Antibody Fv mutants against an aminoglycoside phosphotransferase domain-containing protein

The target is an aminoglycoside phosphotransferase domain-containing protein from Streptosporangiales. Its sequence, which may represent a single domain of the protein, is: MQNIATLRDKAAALLGKHPGGHRWDMYNAAINGFEDNDLAGGRLVHYDLNPGNLKVSADGQVLAVDWSFAGSGAPWIDAVLLVPRLIEAGHSPGSAEQLISQIRSWHAAPPGAVIAALGALWTMFREYKALHGPMNERAFRAQAAMAGRAWIAHRMN

The site is a mostly helical surface, formed largely by the N-terminal part of this sequence and including the adjoining loops. The binder is an antibody Fv with these starting heavy (VH) and light (VL) sequences: VH: EVQLVQSGAEVKKPGSSVKVSCKASGYDVTAYYINWVRQAPGQGLEWMGEIKFKNGKTFYAQKFQGRVTITADKSTSTAYMELSSLRSEDTAVYYCARSFYILGRPTPFGYWGQGTTVTVSS VL: DIQMTQSPSSLSASVGDRVTITCRISENIGNSLAWYQQKPGKAPKLLIYAANNLRDGVPSRFSGSGSGTDFTLTISSLQPEDFATYYCQHYRSYPFTFGQGTKLEIK

The two are predicted to dock like this:
């Protein structure tokens, strides 16, 4: 199960291994303004939507699978976390957000600083895995981290 | 290479003030906090307070409230700790140390200055 | 304020020994505990954070364990360079207090 405690642990590990420099300072700055309850909520949240966790049935219905990281959280989280996946697919950060903004739950999202903090946590998890995780996943994780960094930079200015 | 370089040793008389500087380099200071910790001769470590570099917000240990002032100058990447109404018991090595927060929880101190010896004697 | 008690206050051991230092805390702090090593005339050096996470560059003979109120620093095979004073610190809430220290002397 992937949850806030897991994200915090990997962020701490990553930033502990990389004490300074533009990338690492950007991550730290993004999470500094985070409020304790910003992610709280009663909605079932997947936290890990990606093409590998989506199945399309013969009649065109889309089914989310692999709820290993699911937990309770705010209703807007899964919509917001689709943004870096669209960036991976080739969209600019602005274009990706414009597309995702058509999803109703996006409009329940809090101020941009909270979105940037969540984006940084999502990105740092993948960067940790790209640098220190299983060798066979590192390229995939690095591509996700690159998309996440582009998103954080967009959100922070 | 993260570095915290402190000002030199000081000898002070009781009742006076001391201001110790801590110059940070190798990182973006506005993303982090500076803590001040002191150590009297032969004694343990004592946390005095912290400052958020970005906005100057402070929190002081109650023992030092009213006597300690911690400030930060973003333009020079330098934090300062000033202790007033000095007594002989304030003789110590004063350290600055860097920390940060993750999701509202603080981190321990990964990087320390070299220390500044302050001697208070009559 | 959260009170912290280290045990023992000092100890002597030989090179190659297994050494254990404990830190007891007056209330549950989860895993918000760090261990530091300090040599004479030097600033403290962070060894372990979040109770059991070894900082990069720290030898693997150092390990941390525990949660809540009881924590342990272990040196599995003592080396001559491990002569130092060791401090625990909690960072659960203000103030971020340190234990009184454990002086480790090598025989």
């Amino acid at each position: 199960m992937q949850n806030i405690a897991t994200l915090r642990d990997k962020a701490a590990a990553l930033l502990g291994k990389h004490p300074g420099g533009h990338r690492w300072d950007m991550y730290n700055a993004a999470i500094n303004g985070f409020e304790d309850n910003d992610l709280a909520g009663g909605r079932l949240v997947h936290y890990d939507l990606n093409p590998g966790n989506l199945k399309v049935s013969a009649d065109g219905q889309v089914l989310a699978v692999d709820w290993s990281f699911a937990g309770s959280g705010a209703p807007w989280i899964d919509a917001v976390l689709l943004v870096p996946r669209l960036i991976e697919a080739g969209h600019s950060p602005g274009s990706a957000e414009q597309l995702i903004s058509q999803i109703r739950s996006w409009h329940a999202a809090p101020p941009g600083a909270v979105i940037a903090a969540l984006g940084a946590l999502w990105t740092m998890f993948r960067e940790y895995k790209a640098l220190h995780g299983p060798m066979n996943e590192r390229a995939f994780r690095a591509q996700a981290a690159m998309a996440g960094r582009a998103w954080i930079a967009h959100r922070m200015n | 290479e993260v570095q915290l370089v402190q000002s030199g040793a000081e000898v002070k008389k009781p009742g006076s003030s001391v201001k110790v500087s801590c110059k940070a380099s190798g990182y973006d200071v506005t993303a982090y906090y500076i803590n001040w910790v002191r150590q009297a001769p032969g004694q343990g470590l004592e946390w005095m307070g912290e400052i958020k570099f970005k906005n100057g917000k402070t929190f002081y240990a109650q023992k030092f409230q009213g006597r300690v002032t911690i400030t930060a100058d973003k333009s020079t990447s330098t934090a300062y700790m000033e202790l007033s109404s000095l007594r002989s018991e304030d003789t110590a090595v004063y350290y600055c140390a860097r920390s940060f927060y993750i999701l509202g929880r603080p981190t321990p101190f990964g990087y320390w200055g070299q220390g500044t010896t302050v001697t208070v004697s009559s | 304020d959260i009170q912290m008690t280290q045990s023992p206050s000092s100890l002597s051991a030989s090179v190659g020994d297994r050494v254990t230092i404990t830190c007891r805390i007056s209330e549950n702090i989860g895993n918000s505990l760090a261990w530091y090593q300090q040599k004479p005339g030097k600033a403290p050096k962070l060894l372990i954070y979040a109770a059991n996470n070894l900082r990069d560059g720290v030898p693997s003979r150092f390990s941390g364990s525990g949660s809540g109120t009881d924590f342990t620093l272990t040196i599995s095979s003592l080396q001559p360079e491990d002569f130092a004073t060791y401090y625990c610190q909690h960072y659960r809430s203000y103030p971020f207090t340190f234990g009184q220290g454990t002086k480790l002397e090598i025989k």

Residues are numbered sequentially along each chain, not by an antibody scheme. All structures and binding effects described here are computed, and however plausible, they have not been measured. Each mutant is made from and compared with the best design so far, called the parent. The first parent is the starting design, which cannot be placed on the target with confidence.

The first mutation, D to M at heavy position 28 in CDR-H1, gives a predicted loss of binding. It replaces a short acidic side chain with a longer, flexible, nonpolar one. Neither parent nor mutant has a reliable pose, so contacts cannot explain the loss. Heavy D28 is retained.

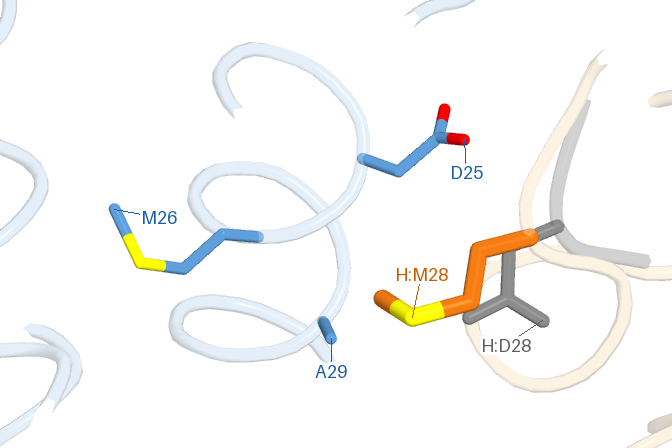
D to M at heavy position 28, with the old side chain in gray, the new one in orange, and target D25, M26 and A29 in blue. Throughout, dashed lines are the polar contacts of just the one model drawn; the text follows the consensus of the predictions, so the two can differ.

With Y to E at heavy position 27, also in CDR-H1, the Fv is predicted to bind more weakly. Its placement again remains uncertain. An aromatic residue here often supports the conformation of the loop, and a charged glutamate may do so poorly, but this is an inference from antibody structure in general. The parent is unchanged.

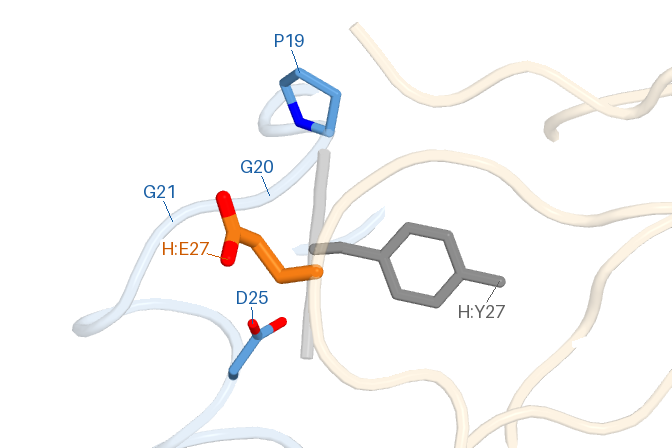
Y to E at heavy position 27, shown with target P19, G20, G21 and D25.

The mutant with G to Y at heavy position 110, in CDR-H3, is predicted to bind more tightly. Unlike its parent, it adopts a defined pose, in which heavy Y110 lies against target G16 and P19 and hydrogen bonds to the G16 backbone. Glycine leaves the target's main chain accessible, and proline offers a nonpolar ring, so this patch where a helix gives way to a loop plausibly suits an aromatic side chain with a polar tip. This mutant becomes the parent.

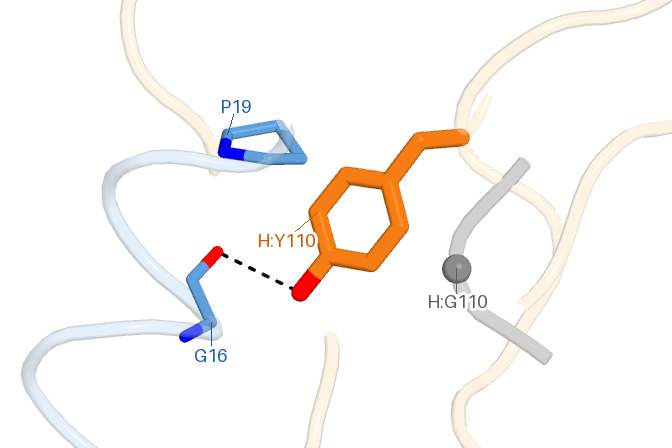
G to Y at heavy position 110, beside target G16 and P19.

Changing K to R at heavy position 54, in CDR-H2, is predicted to destabilize the complex severely. Heavy K54 has no persistent contact with the target in this parent, yet the arginine mutant no longer settles into a pose. The positive charge is conserved, and the contacts do not account for so large an effect. The lysine stays.

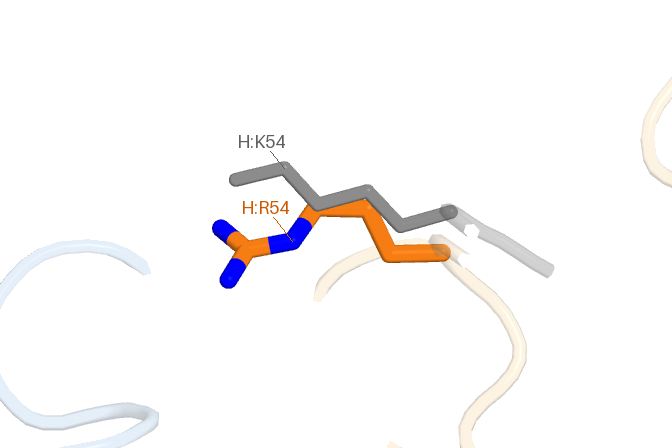
K to R at heavy position 54, with no target residue near enough to be drawn.

Y to N at heavy position 110 produces a large predicted loss. The parent's tyrosine rests on target G16 and P19 and bonds to the G16 backbone, whereas the mutant cannot be reliably positioned. Asparagine can form hydrogen bonds, but it is shorter and has no ring. Since both glycine and asparagine fare worse than tyrosine, reach and packing surface probably matter here, and heavy Y110 is kept.

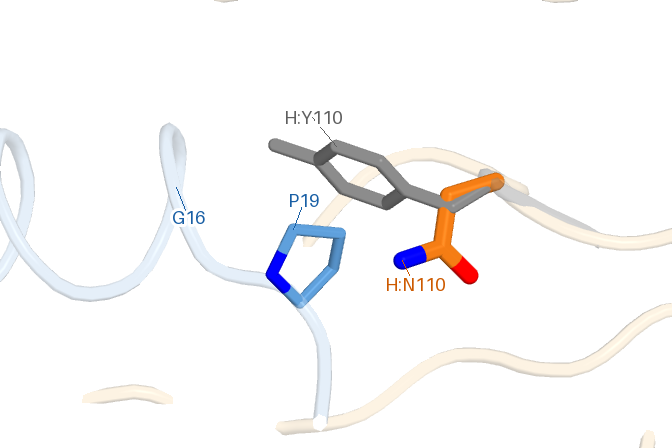
Y to N at heavy position 110, with the mutant laid onto the parent's pose near target G16 and P19.

An Fv carrying F to Y at heavy position 100, in CDR-H3, is predicted to bind much worse. Heavy F100 packs against target L15 and N28, and adding a hydroxyl to the ring leaves the binding mode unresolved. One possible reason is that the phenylalanine already fills the available space, so a longer side chain cannot fit or find a partner for its polar end. The mutation is not carried forward.

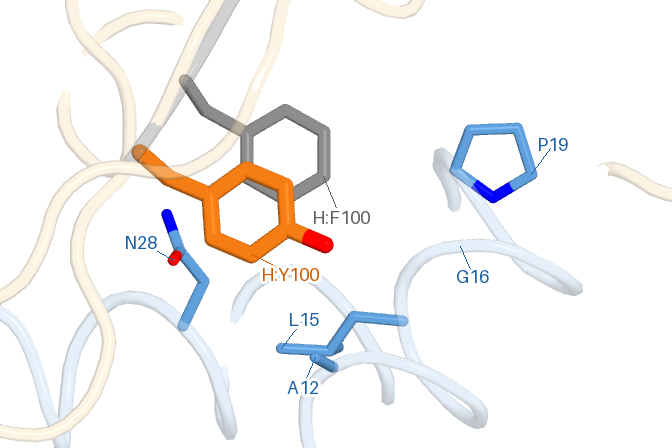
F to Y at heavy position 100, shown with target A12, L15, G16, P19 and N28.

The mutation of L to Q at heavy position 103, in the middle of CDR-H3, is predicted to weaken binding. In the parent, the leucine sits against target R8, F34 and L121, while the mutant has no dependable pose. Target F34 and L121, perhaps with the aliphatic stem of R8, present a nonpolar surface that would poorly compensate an amide for the water it gives up. Heavy L103 remains.

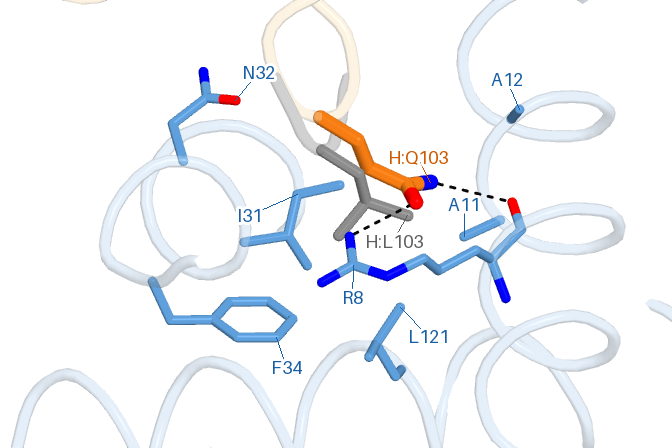
L to Q at heavy position 103, among target residues including R8, I31, F34 and L121.

K to N at heavy position 52, in CDR-H2, is predicted to stabilize the complex. The lysine only grazes target N32, whereas the asparagine hydrogen bonds to it. A short amide, able both to donate and to accept, is a natural partner for another amide.

The neighboring CDR-H1 contacts also change. Heavy D28 and A31 now pack against target D25, and heavy Y32 gains a hydrogen bond to the backbone of target P19, while the heavy A31 backbone loses its bond to target N28. The predicted gain may therefore reflect this resettling as well as the direct bond. The mutant, carrying heavy N52 and Y110, becomes the parent.

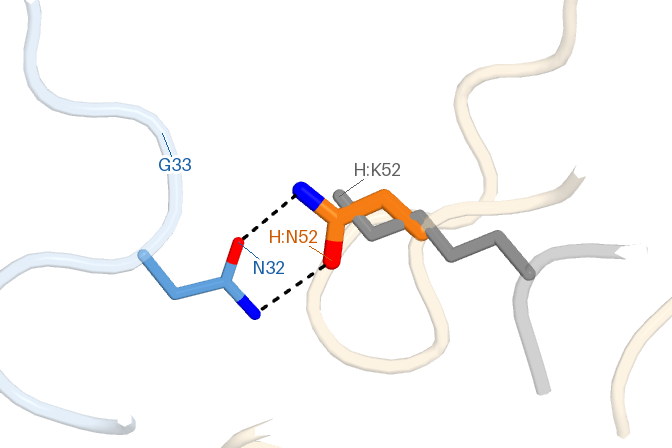
K to N at heavy position 52, beside target N32 and G33.

In this new parent, K to R at heavy position 54 gives a predicted loss. Heavy K54 now hydrogen bonds to the backbone of target A29 and N32 and packs against N32. Arginine makes only glancing contact with those residues, and the bond from heavy Y32 to the target P19 backbone disappears. Arginine is unfavorable in both parents, whether or not the lysine engages the target, which suggests that its bulkier head group is itself poorly accommodated. The mutation is dropped.

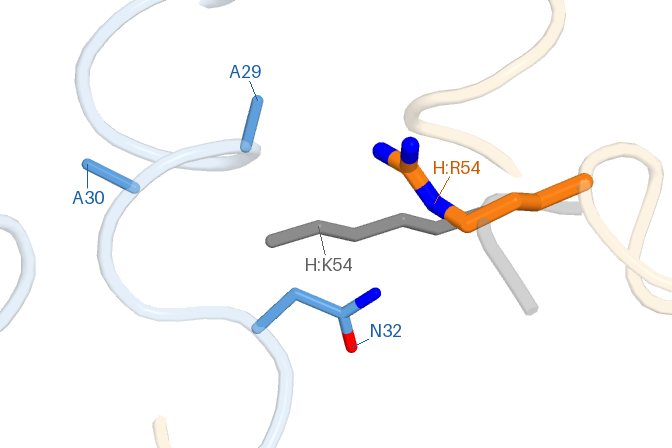
K to R at heavy position 54, shown with target A29, A30 and N32.

T to H at heavy position 30, in CDR-H1, leaves predicted binding about the same. Both residues hydrogen bond to target N32 through their own backbone. A main-chain contact can survive a change of side chain, which probably explains the tolerance. The parent keeps heavy T30.

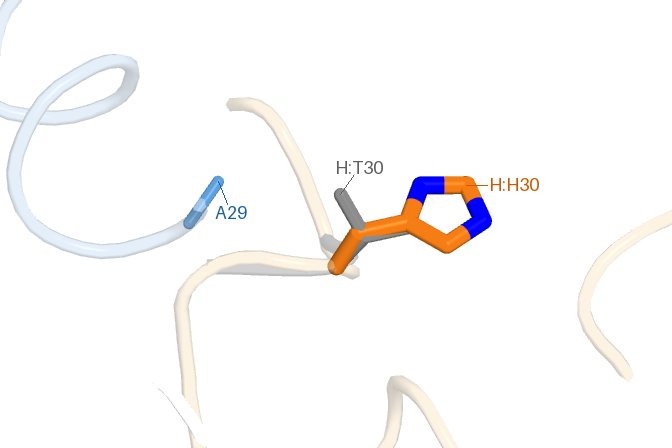
T to H at heavy position 30, near target A29.

The mutant with A to V at heavy position 31, the next residue in CDR-H1, is predicted to bind far more weakly. The alanine fits against target D25, N28 and A29, and valine keeps N28 and A29 but loses D25. The hydrogen bonds from the heavy T30 backbone and heavy N52 to target N32 are also lost, as is that from heavy Y32 to the target P19 backbone. The branched side chain seems too large for this close approach to the helix and may displace its neighbors. Heavy A31 is retained.

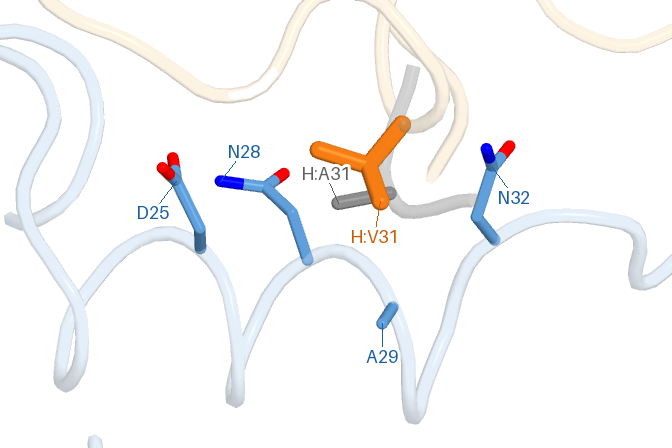
A to V at heavy position 31, facing target D25, N28, A29 and N32.

With K to T at heavy position 54, predicted binding is essentially unchanged. Threonine has no lasting contact with the target, so the lysine's bonds to the backbone of target A29 and N32 are gone, and the pose shifts. Heavy D28 loses its packing and backbone hydrogen bond with target D25, and the heavy T30 backbone releases target N32. In exchange, heavy F100 meets target P19, the heavy Y101 backbone bonds to target N28, and heavy L103 packs against target I31. These CDR-H3 gains may offset the losses, so the lysine's contacts appear dispensable. With no net advantage for the mutant, the parent stays.

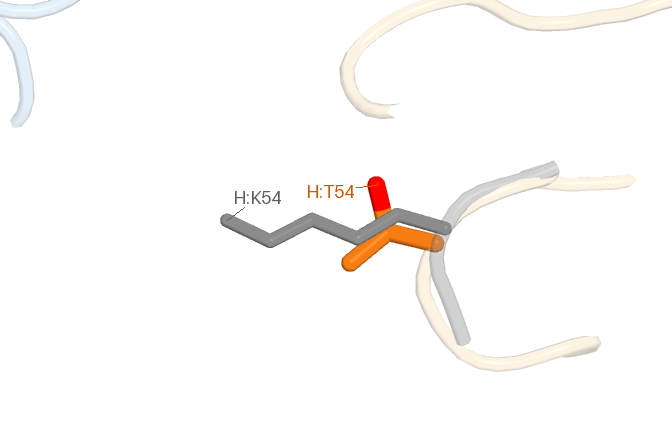
K to T at heavy position 54, with the parent laid onto the mutant's pose and no target residue close enough to be drawn.

Changing R to L at heavy position 105, in CDR-H3, is predicted to destabilize the complex. Heavy R105 packs against target R8 despite their like charges. Leucine preserves the packing and removes the apparent repulsion, so the contacts do not explain the result. Arginines can stack against one another, or the residue may favor a useful loop conformation, but neither is established here. Heavy R105 is kept.

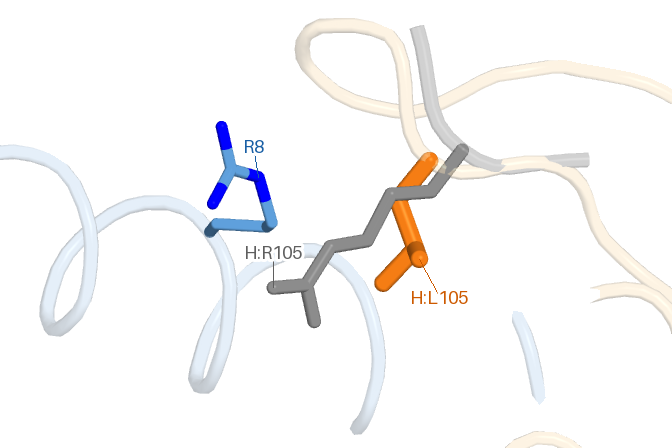
R to L at heavy position 105, beside target R8.

G to F at heavy position 104, also in CDR-H3, brings a large predicted loss. The glycine lightly brushes target F34 and E35, and the phenylalanine mutant has no well-defined placement. Glycine permits tight turns and close backbone approaches, so a bulky ring may either distort the loop or collide with the target. The glycine stays.

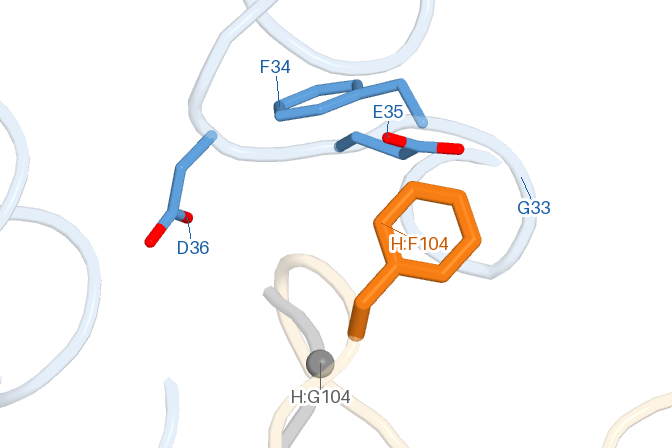
G to F at heavy position 104, shown with target G33, F34, E35 and D36.

After mutation of L to R at heavy position 103, the Fv is predicted to bind much more weakly. The leucine's packing against target R8, F34 and L121 gives way to an uncertain pose. Arginine would bring a long, charged side chain into a nonpolar patch next to the positive target R8, which could explain why it costs more than neutral glutamine does in the earlier parent. Both results point to a hydrophobic preference, and leucine is retained.

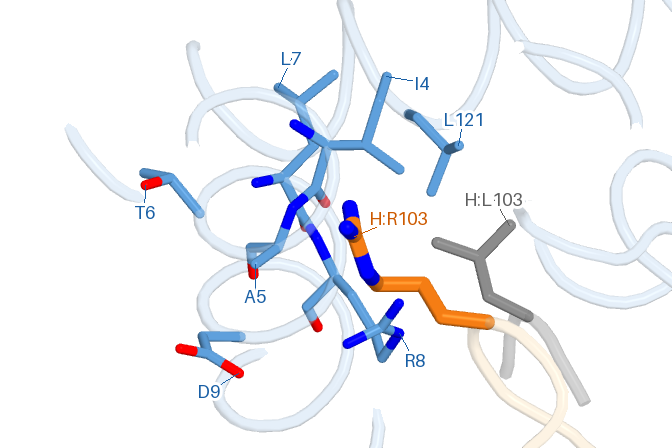
L to R at heavy position 103, with the mutant laid onto the parent's pose near target residues including I4, R8 and L121.

A to P at heavy position 31 is predicted to destabilize the complex strongly. The alanine lies against target D25, N28 and A29, while the proline mutant cannot be placed with any certainty. Proline adds bulk, restricts the backbone and removes its amide hydrogen. Together with the valine result, this suggests that the position has little room beyond a methyl group. The parent is unchanged.

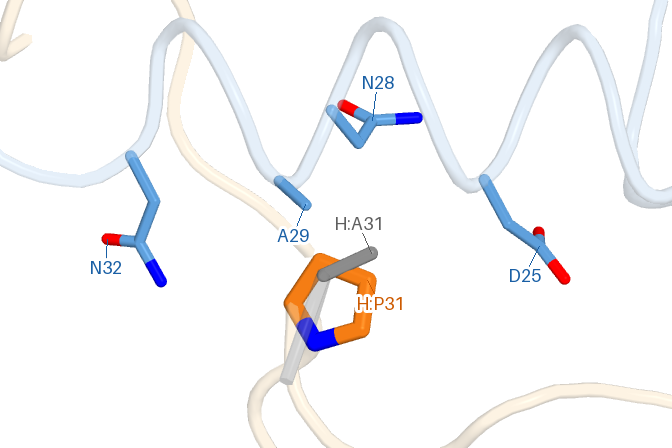
A to P at heavy position 31, facing target D25, N28, A29 and N32.

The mutant with F to N at heavy position 100 is predicted to bind better. Where phenylalanine packs against target L15 and N28, asparagine hydrogen bonds to the side chain and backbone of N28, and both bonds to and packs against target N32. A compact amide appears to match these target asparagines better than a ring does. This also fits the poor result with tyrosine, whose polar group sits at the end of a much larger side chain.

Elsewhere, heavy V2 comes to rest on target P19, heavy Y33 packs against target N32, and the heavy A31 backbone bonds to that same asparagine. Target N32 gives up its bonds with the heavy T30 backbone and heavy N52, and heavy Y32 loses its bond to the target P19 backbone. The mutation is carried forward.

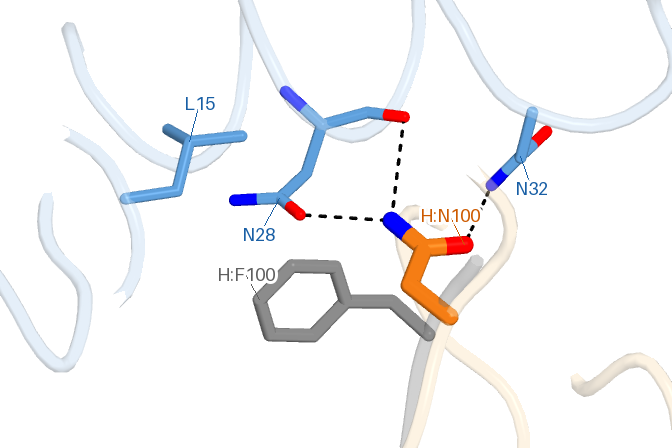
F to N at heavy position 100, shown with target L15, N28 and N32.

The best design overall combines G to Y at heavy position 110, K to N at heavy position 52 and F to N at heavy position 100. It is predicted to bind far better than the starting design, although confidence in its modelled interface is only moderate. Its sequences are: VH: EVQLVQSGAEVKKPGSSVKVSCKASGYDVTAYYINWVRQAPGQGLEWMGEINFKNGKTFYAQKFQGRVTITADKSTSTAYMELSSLRSEDTAVYYCARSNYILGRPTPFYYWGQGTTVTVSS VL: DIQMTQSPSSLSASVGDRVTITCRISENIGNSLAWYQQKPGKAPKLLIYAANNLRDGVPSRFSGSGSGTDFTLTISSLQPEDFATYYCQHYRSYPFTFGQGTKLEIK

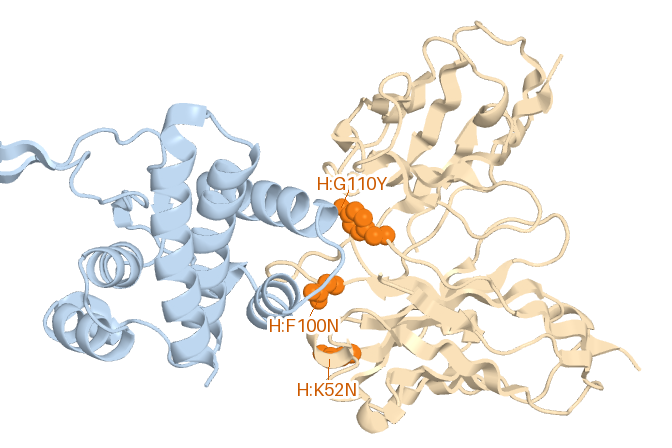
The whole final complex, with the target in pale blue, the Fv in pale orange and the side chains that differ from the start as orange spheres.

Taken together, the predictions favor a binder that engages this target mainly through heavy CDR-H1 and CDR-H3. The polar patch of target D25, N28 and N32 is best matched by closely fitted hydrogen-bonding groups: a short amide at heavy position 100, the tyrosine at heavy 32, and the backbones of heavy D28 and A31, with the side chain at 31 kept small. Asparagine is favored over lysine at heavy position 52, although its direct bond does not persist in the final model.

Nonpolar packing complements this polar patch. Heavy I102 lies against target R8, A11, A12 and I31, and heavy L103 covers target F34 and L121, while heavy L103 and G104 form main-chain hydrogen bonds with target I31 and F34, respectively. At target G16, the predictions favor tyrosine at heavy position 110, which in the final model retains only its packing on that glycine. Nearby, heavy V2 and Y111 pack against target P19, heavy R98 bonds to its backbone, and light D56 forms a salt bridge with target K17, though none of these is tested by mutation.

In the heavy chain, the predictions disfavor valine or proline at 31, tyrosine at 100, polar or charged residues at 103, a bulky ring at 104, small residues at 110 and arginine at 54. For less clear reasons, they also disfavor glutamate at 27, methionine at 28 and leucine at 105, even though the last removes a like-charge contact. Histidine at heavy 30 and threonine at heavy 54 are tolerated, but bring no predicted gain.